# Fitting an antibody to a GIY-YIG nuclease family protein

This site on a GIY-YIG nuclease family protein mixes aromatic and aliphatic side chains with lysines and acids. A binder has to cover the oily surface without stranding the neighboring charges away from water or a polar partner. Here the binder is an antibody Fv. The structures and outcomes that follow are all computed, and none has been measured.

Target sequence: MKGIYVLIILVDKNIDVNVGALGKISFKKGLYAYVGSAQNNLEKRVKRHFKKHKRSFWHIDYLLLKTHVKIVKVFYKDAGKAEECRVAEELNRKGAPITGFGSSDCKCKSHLIRIKDYWFLKESMEEMNS

Starting design: VH: QLQLQESGPGLVKPSETLTLTCTVSGGSVSDNFIDWVWIRQPPGKGLEWIGHILVGGVTNYNPSLKSRVTVSVDTSKNQFSLKLNSVAATDTALYYCARTGLSSLGNAFDIWGQGTLVTVSS VL: QSALTQPASVSGSPGQSITISCTGTSSDFGDIYSISWYQQHPGKAPELMIYKDSKRLSGVSDRFSGSKSGNTASLTISGLQAEDEADYYCSSPLPDSTSVFGGGTKLTVL

Predicted starting complex, target first:
Amino acid sequence: MKGIYVLIILVDKNIDVNVGALGKISFKKGLYAYVGSAQNNLEKRVKRHFKKHKRSFWHIDYLLLKTHVKIVKVFYKDAGKAEECRVAEELNRKGAPITGFGSSDCKCKSHLIRIKDYWFLKESMEEMNS
Amino acid sequence: QLQLQESGPGLVKPSETLTLTCTVSGGSVSDNFIDWVWIRQPPGKGLEWIGHILVGGVTNYNPSLKSRVTVSVDTSKNQFSLKLNSVAATDTALYYCARTGLSSLGNAFDIWGQGTLVTVSS
Amino acid sequence: QSALTQPASVSGSPGQSITISCTGTSSDFGDIYSISWYQQHPGKAPELMIYKDSKRLSGVSDRFSGSKSGNTASLTISGLQAEDEADYYCSSPLPDSTSVFGGGTKLTVL
Repeated sequence: MKGIYVLIILVDKNIDVNVGALGKISFKKGLYAYVGSAQNNLEKRVKRHFKKHKRSFWHIDYLLLKTHVKIVKVFYKDAGKAEECRVAEELNRKGAPITGFGSSDCKCKSHLIRIKDYWFLKESMEEMNS
Repeated sequence: QLQLQESGPGLVKPSETLTLTCTVSGGSVSDNFIDWVWIRQPPGKGLEWIGHILVGGVTNYNPSLKSRVTVSVDTSKNQFSLKLNSVAATDTALYYCARTGLSSLGNAFDIWGQGTLVTVSS
Repeated sequence: QSALTQPASVSGSPGQSITISCTGTSSDFGDIYSISWYQQHPGKAPELMIYKDSKRLSGVSDRFSGSKSGNTASLTISGLQAEDEADYYCSSPLPDSTSVFGGGTKLTVL
């Protein structure tokens, strides 16, 4: 299936990560939301994010490969790619964006946001069983 | 099947701290798909949402109780707990633990404990 | 005061249809937040009946239907029966990531 997804990511201590061309980024302990999309196979795309042995291709790959970082919840929505940026903008208003992260293809500040909670996503999106 | 059971004191003196525990059986308190909830009902009155704890340890509380309430998880005992400080007679209620259902059920409370009565009396 | 307003009581005769309202005070109630409905018989824990405004939980009679229009949700019980006599609560999430219950409605079957 195609659609957009949001990864809820727990960073369980303060870490520094070298994120490709973005350079070194400091991540505070807490919850983060990452917004992505898939045109063809959303399930396969999300499963790739759980792999710890992969070549780093996207900005998010550099973060997810770290020991103190794990995905704790996945939301999805059957929606077009334009919805990806809209959801990212909504999250940017509610949280602390990591500027420039994963946003080369849209106008929002970031596709990775440090968040206080994810409760509001339960109203607008479905949870993925994994 | 997932089941929830409240436990705690039946009687608490005014100004003391009420501690209630909900034991989770047939599932894990650490389940990433479930958020854990406390709800109460004073005798003869309506339901009052107290608070919840989400994956990652995020808590949100009813604003009228926020200064006095704490919800926590004990993974070693497969339990989550309610602590309510400085209780008064108005805290006399049936206390329920519940879960927020699967995402297909939205934010509905689909599984409830049986409830435990707490009386605040001197 | 509760963000969700329900009538304190409603009554009907067997076989009639009755409707219980649940009205929110925020515009977000009508557009963003879904309503759930709970039935509570005396001495028992509440039970989920309706979720996402209008969806019945498995095992709930099709005599129970939910709807929402604007900032008012409705629970309709058709073919009223004696066992429907209970308290009914609506519930909604709120923008501050909390939840709220309506004040409850006592249904009496005459």

Numbering runs sequentially along each chain rather than following an antibody scheme. Binder residues are marked heavy or light, and all others belong to the target. Each trial is compared with the current lead, initially the starting design.

Trial 1. What does heavy D35I do in CDR-H1? Prediction: the modelled interface improves. Aspartate hydrogen-bonds to target Y118, touches W119 and forms a salt bridge with K122. Isoleucine gives up the polar links and lies against both aromatic rings, while heavy N60 gains a hydrogen bond to the K116 backbone. Nonpolar contact may repay the lost bonds, though several CDR-H2 contacts also shift. This variant becomes the current lead.

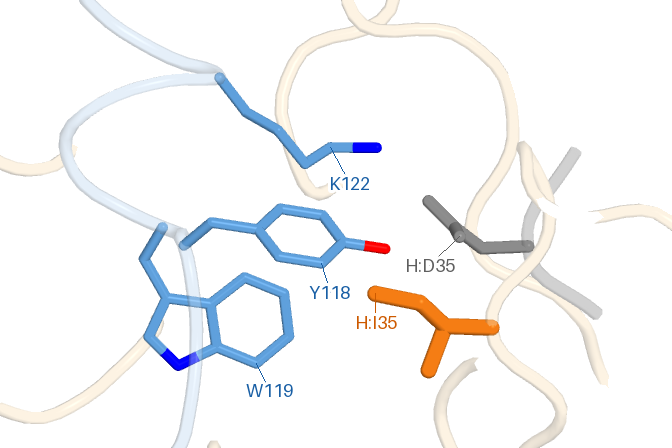
Heavy D35I beside target Y118, W119 and K122, with the old side chain gray, the new one orange and target residues blue. These views use one predicted model apiece and draw its polar contacts as dashes; only those that persist from model to model count as bonds in the text.

Trial 2. How does heavy V55I + light S97N + light S99W fare? Prediction: it is strongly disfavored by the calculation. In the current lead, heavy V55 rests on target L31 and V72, light S97 hydrogen-bonds to D117, and light S99 grazes W119. Every replacement is larger, so crowding is plausible, but the variant has no reliable pose to confirm it. The mutations are dropped.

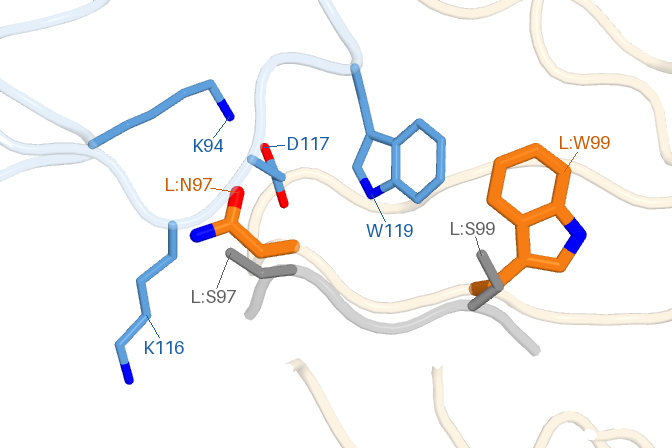
Light S97N + light S99W with target K94, K116, D117 and W119.

Trial 3. What about heavy V55Y alone, in CDR-H2? Prediction: binding is expected to be much weaker, and valine stays. The antibody can no longer be placed with confidence. A tyrosine ring may be too large for the spot where compact valine meets the target's strand residues L31 and V72.

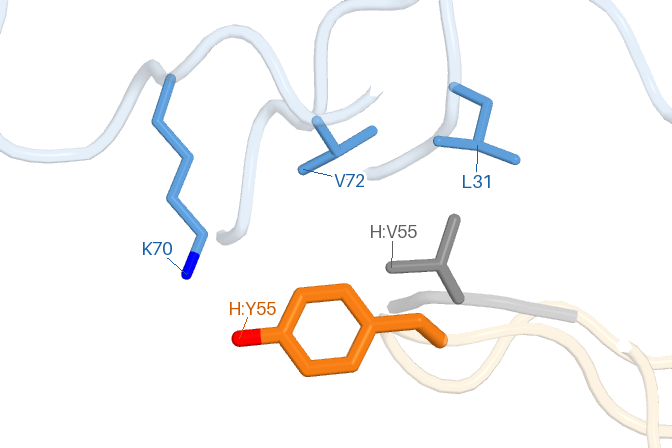
Heavy V55Y laid onto the earlier design's pose, near target L31, K70 and V72.

Trial 4. What follows from heavy G106S in CDR-H3? Prediction: the modelled interface deteriorates sharply, so glycine is kept. Its backbone hydrogen-bonds to target K122, whereas the serine variant yields no trustworthy arrangement. The loop may need a backbone shape that glycine adopts easily, or may lack room for a side chain.

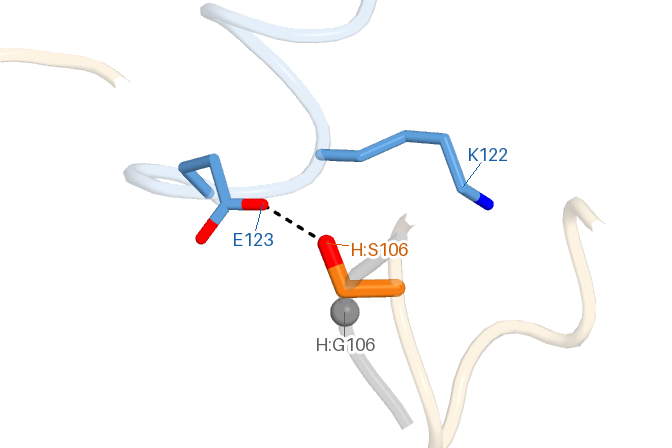
Heavy G106S with target K122 and E123.

Trial 5. How does heavy F33H + light P93K + light S99A compare? Prediction: it is favored by the calculation and becomes the current lead. In CDR-H1, histidine replaces phenylalanine's packing against target E127 with hydrogen bonds to K73 and E127. In CDR-L3, lysine lies against W119 as proline does, and alanine loses serine's faint contact with that ring. Because the mutations arrive together, none can claim the gain alone.

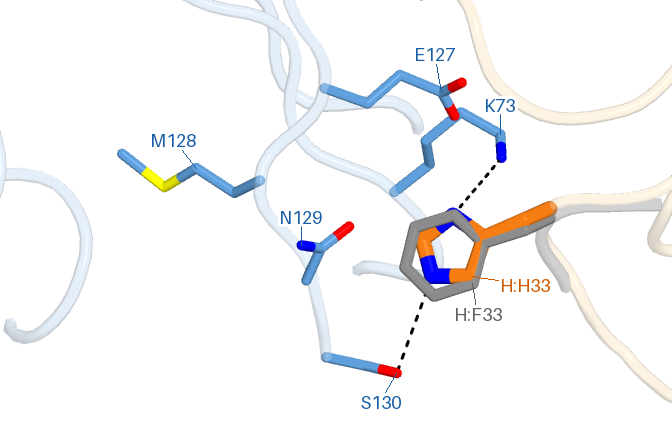
Heavy F33H with target K73, E127, M128, N129 and S130.

Trial 6. What happens with heavy H33F + heavy I35D, which restores the starting heavy chain? Prediction: the variant is predicted to bind more tightly and takes over as the current lead. Phenylalanine trades histidine's hydrogen bonds for contact along target E127, M128 and N129. Aspartate recovers the Y118 hydrogen bond and K122 salt bridge while still touching Y118 and W119. Since trial 1 favors isoleucine, either the preference at heavy 35 depends on its surroundings or phenylalanine outweighs a cost there.

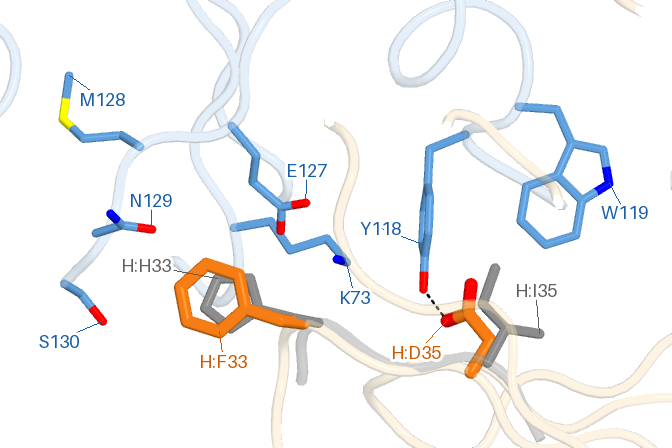
Heavy H33F + heavy I35D with target K73, Y118, W119 and E127 through S130.

Trial 7. What is the effect of heavy N107I + light S34K? Prediction: computed binding is greatly reduced, and neither mutation is kept. Heavy N107 in CDR-H3 hydrogen-bonds to target E123 and the W119 backbone, whereas isoleucine only rests against those residues. In CDR-L1, lysine retains the backbone bond to E123 but loses serine's side-chain bond, and no salt bridge appears. This glutamate seems to prefer short, well-placed donors to a nearby positive charge.

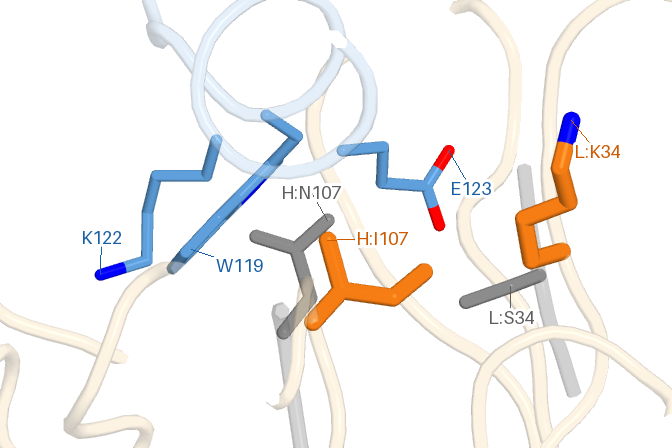
Heavy N107I + light S34K with target W119, K122 and E123.

Trial 8. Where does heavy V55F + heavy G56V + light T98L rank? Prediction: it is heavily disfavored, leaving the current lead in place. Heavy F55 still touches target V72 and Y118 but loses valine's contacts with L31 and K73 and its backbone bond to Y118. Heavy V56 reaches L10 and L31, while light 98 only brushes W119 before and after. Heavy F33 also leaves E127 and M128 for other partners, suggesting that added bulk displaces the neighboring loop.

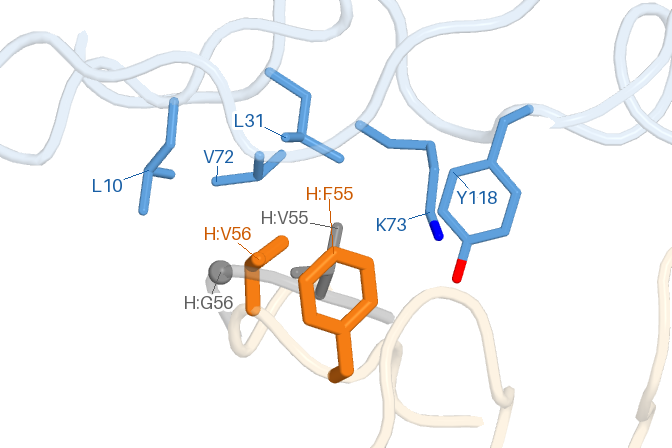
Heavy V55F + heavy G56V with target L10, L31, V72, K73 and Y118.

Trial 9. What does heavy H52M do in CDR-H2? Prediction: modelled binding is essentially unchanged, and histidine remains. Both side chains lie against target W119, so covering the ring may matter more here than histidine's polarity. Elsewhere, heavy S103 gains a backbone bond to E127 and heavy D35 loses contact with W119.

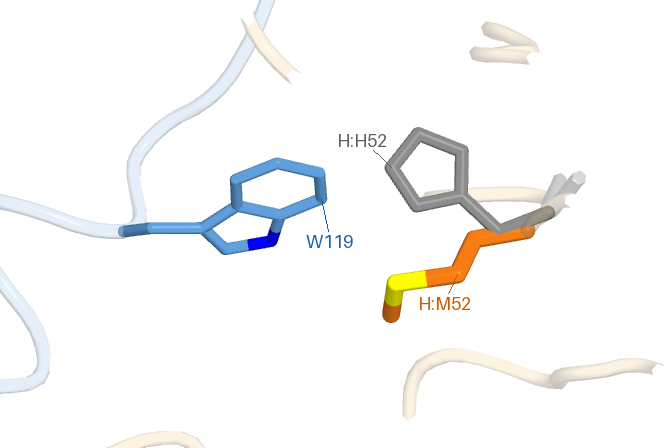
Heavy H52M with target W119.

Trial 10. How does heavy N60L + heavy S103D + light Y33L turn out? Prediction: the modelled interface deteriorates badly, and the set is discarded. The original residues hydrogen-bond to the target's K116 backbone, E127 and K94, respectively, and light Y33 also touches W119. Leucine side chains cannot make such bonds, and aspartate may repel E127. With no dependable pose, these explanations remain inferences.

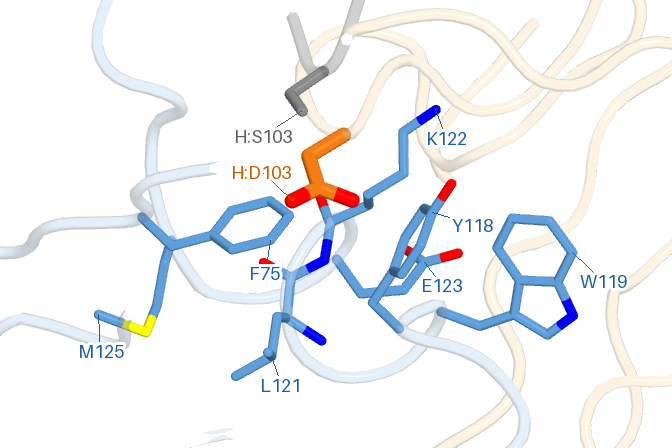
Heavy S103D laid onto the earlier design's pose, with target residues including F75, K122, E123 and M125.

Trial 11. What comes of heavy L54D + light Y33R? Prediction: the pair is predicted to bind far more weakly and is set aside. Heavy L54 in CDR-H2 normally covers target D117, Y118 and W119. Aspartate there would approach the acidic D117, while arginine at light 33 would approach the basic K94. Repulsion at either end could explain why no convincing complex emerges.

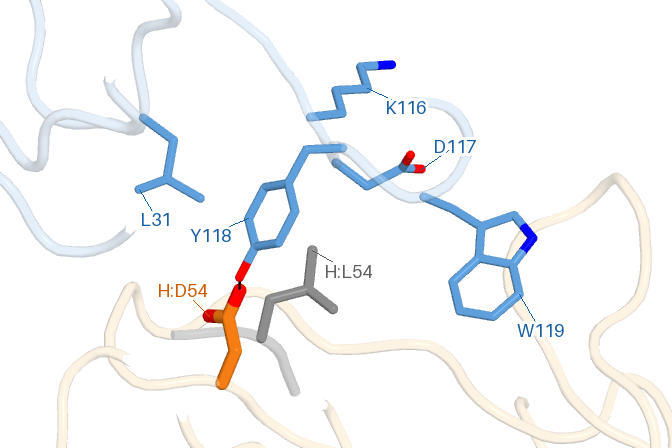
Heavy L54D with target L31, K116, D117, Y118 and W119.

Trial 12. And heavy F33Y + heavy L54V? Prediction: the calculation strongly disfavors it, so the current lead stands. Tyrosine adds a hydroxyl to the ring beside target E127, M128 and N129, and valine shortens the side chain reaching D117, Y118 and W119. The variant's placement is too uncertain for contacts to explain so large an effect.

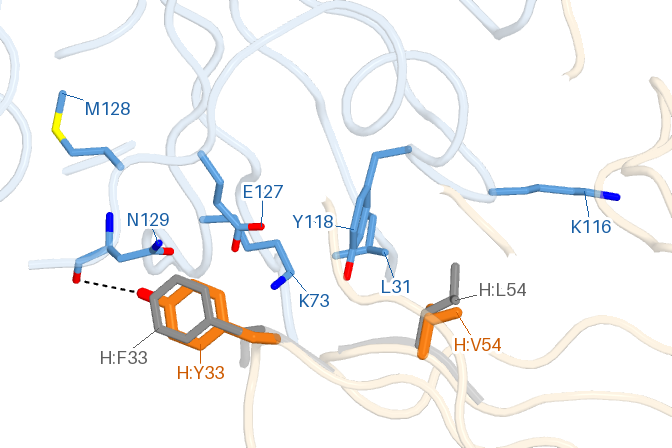
Heavy F33Y + heavy L54V with target residues including K73, Y118, E127, M128 and N129.

Trial 13. What results from heavy L54M + heavy G56Y + light S34K? Prediction: expected binding falls steeply, and nothing carries forward. Methionine keeps leucine's contacts with target Y118 and W119 but not D117. Tyrosine reaches L31 and V72, where glycine only skims L10. Lysine loses serine's hydrogen bonding to E123, and heavy D35 lets go of Y118. The added packing apparently fails to offset these losses.

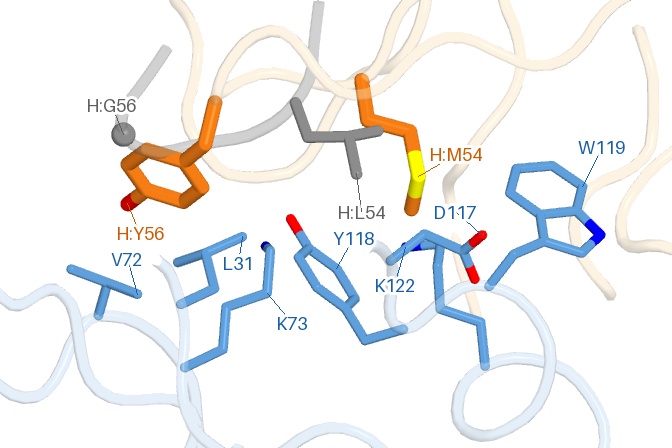
Heavy L54M + heavy G56Y with target residues including L31, V72, D117, Y118 and W119.

Trial 14. How does heavy N60Q + light K93V perform? Prediction: computed binding is reduced, and the current lead is retained. The longer amide hydrogen-bonds to target D117 instead of the K116 backbone, while valine touches W119 as lysine does. Heavy D35 and heavy L54 both lose W119, and heavy V55 loses L31, which suggests a looser fit over the nonpolar patch.

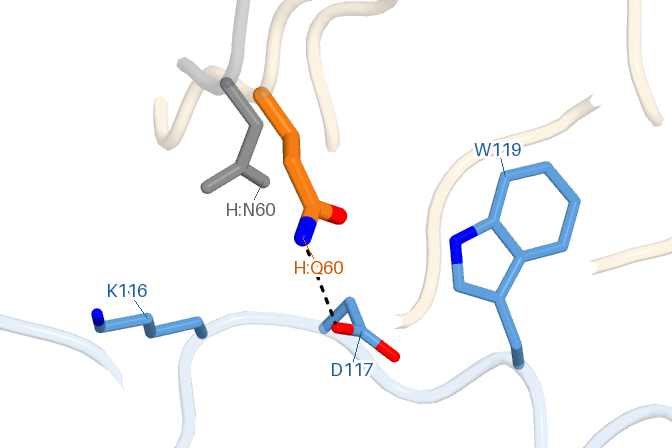
Heavy N60Q with target K116, D117 and W119.

The best design overall comes from trial 6. It differs from the start only by light P93K + light S99A, yet the calculation favors it by a wide margin and models its interface confidently. These mutations are never introduced separately, and their contacts do not readily explain the size of the gain.

Final design: VH: QLQLQESGPGLVKPSETLTLTCTVSGGSVSDNFIDWVWIRQPPGKGLEWIGHILVGGVTNYNPSLKSRVTVSVDTSKNQFSLKLNSVAATDTALYYCARTGLSSLGNAFDIWGQGTLVTVSS VL: QSALTQPASVSGSPGQSITISCTGTSSDFGDIYSISWYQQHPGKAPELMIYKDSKRLSGVSDRFSGSKSGNTASLTISGLQAEDEADYYCSSKLPDSTAVFGGGTKLTVL

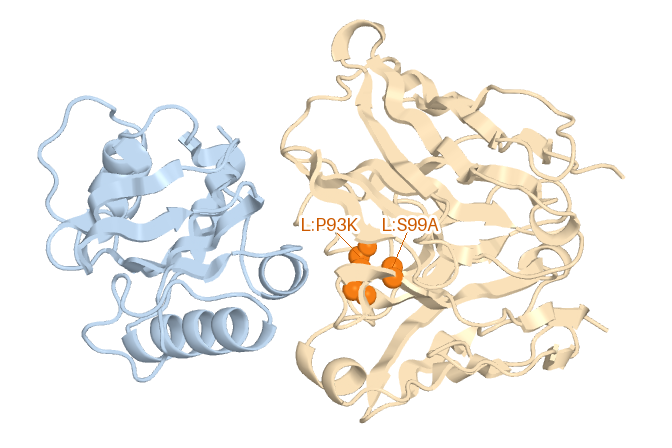
The final complex, with the target pale blue, the binder pale orange and side chains that differ from the start as orange spheres.

The predictions favor a binder that surrounds target Y118 and W119 while satisfying the nearby charges. Leucine at heavy 54, histidine or methionine at heavy 52, tyrosine at light 33 and lysine at light 93, paired with alanine at light 99, suit this aromatic center. Compact valine at heavy 55 meets the strands, and phenylalanine at heavy 33 lies along the target's tail. Heavy 35 can be isoleucine, although the best design uses aspartate to reach Y118 and K122.

Around that center, the favored design uses short, neutral hydrogen-bonding side chains: heavy N107 and light S34 for target E123, heavy S103 for E127, light S97 for D117, and heavy N60 for the K116 backbone. The clearest things to avoid are tyrosine at heavy 55 and serine in place of heavy G106. Combined mutations also argue, less directly, against bulk at heavy 56, like charges facing each other, and trading hydrogen bonds to E123 for packing alone.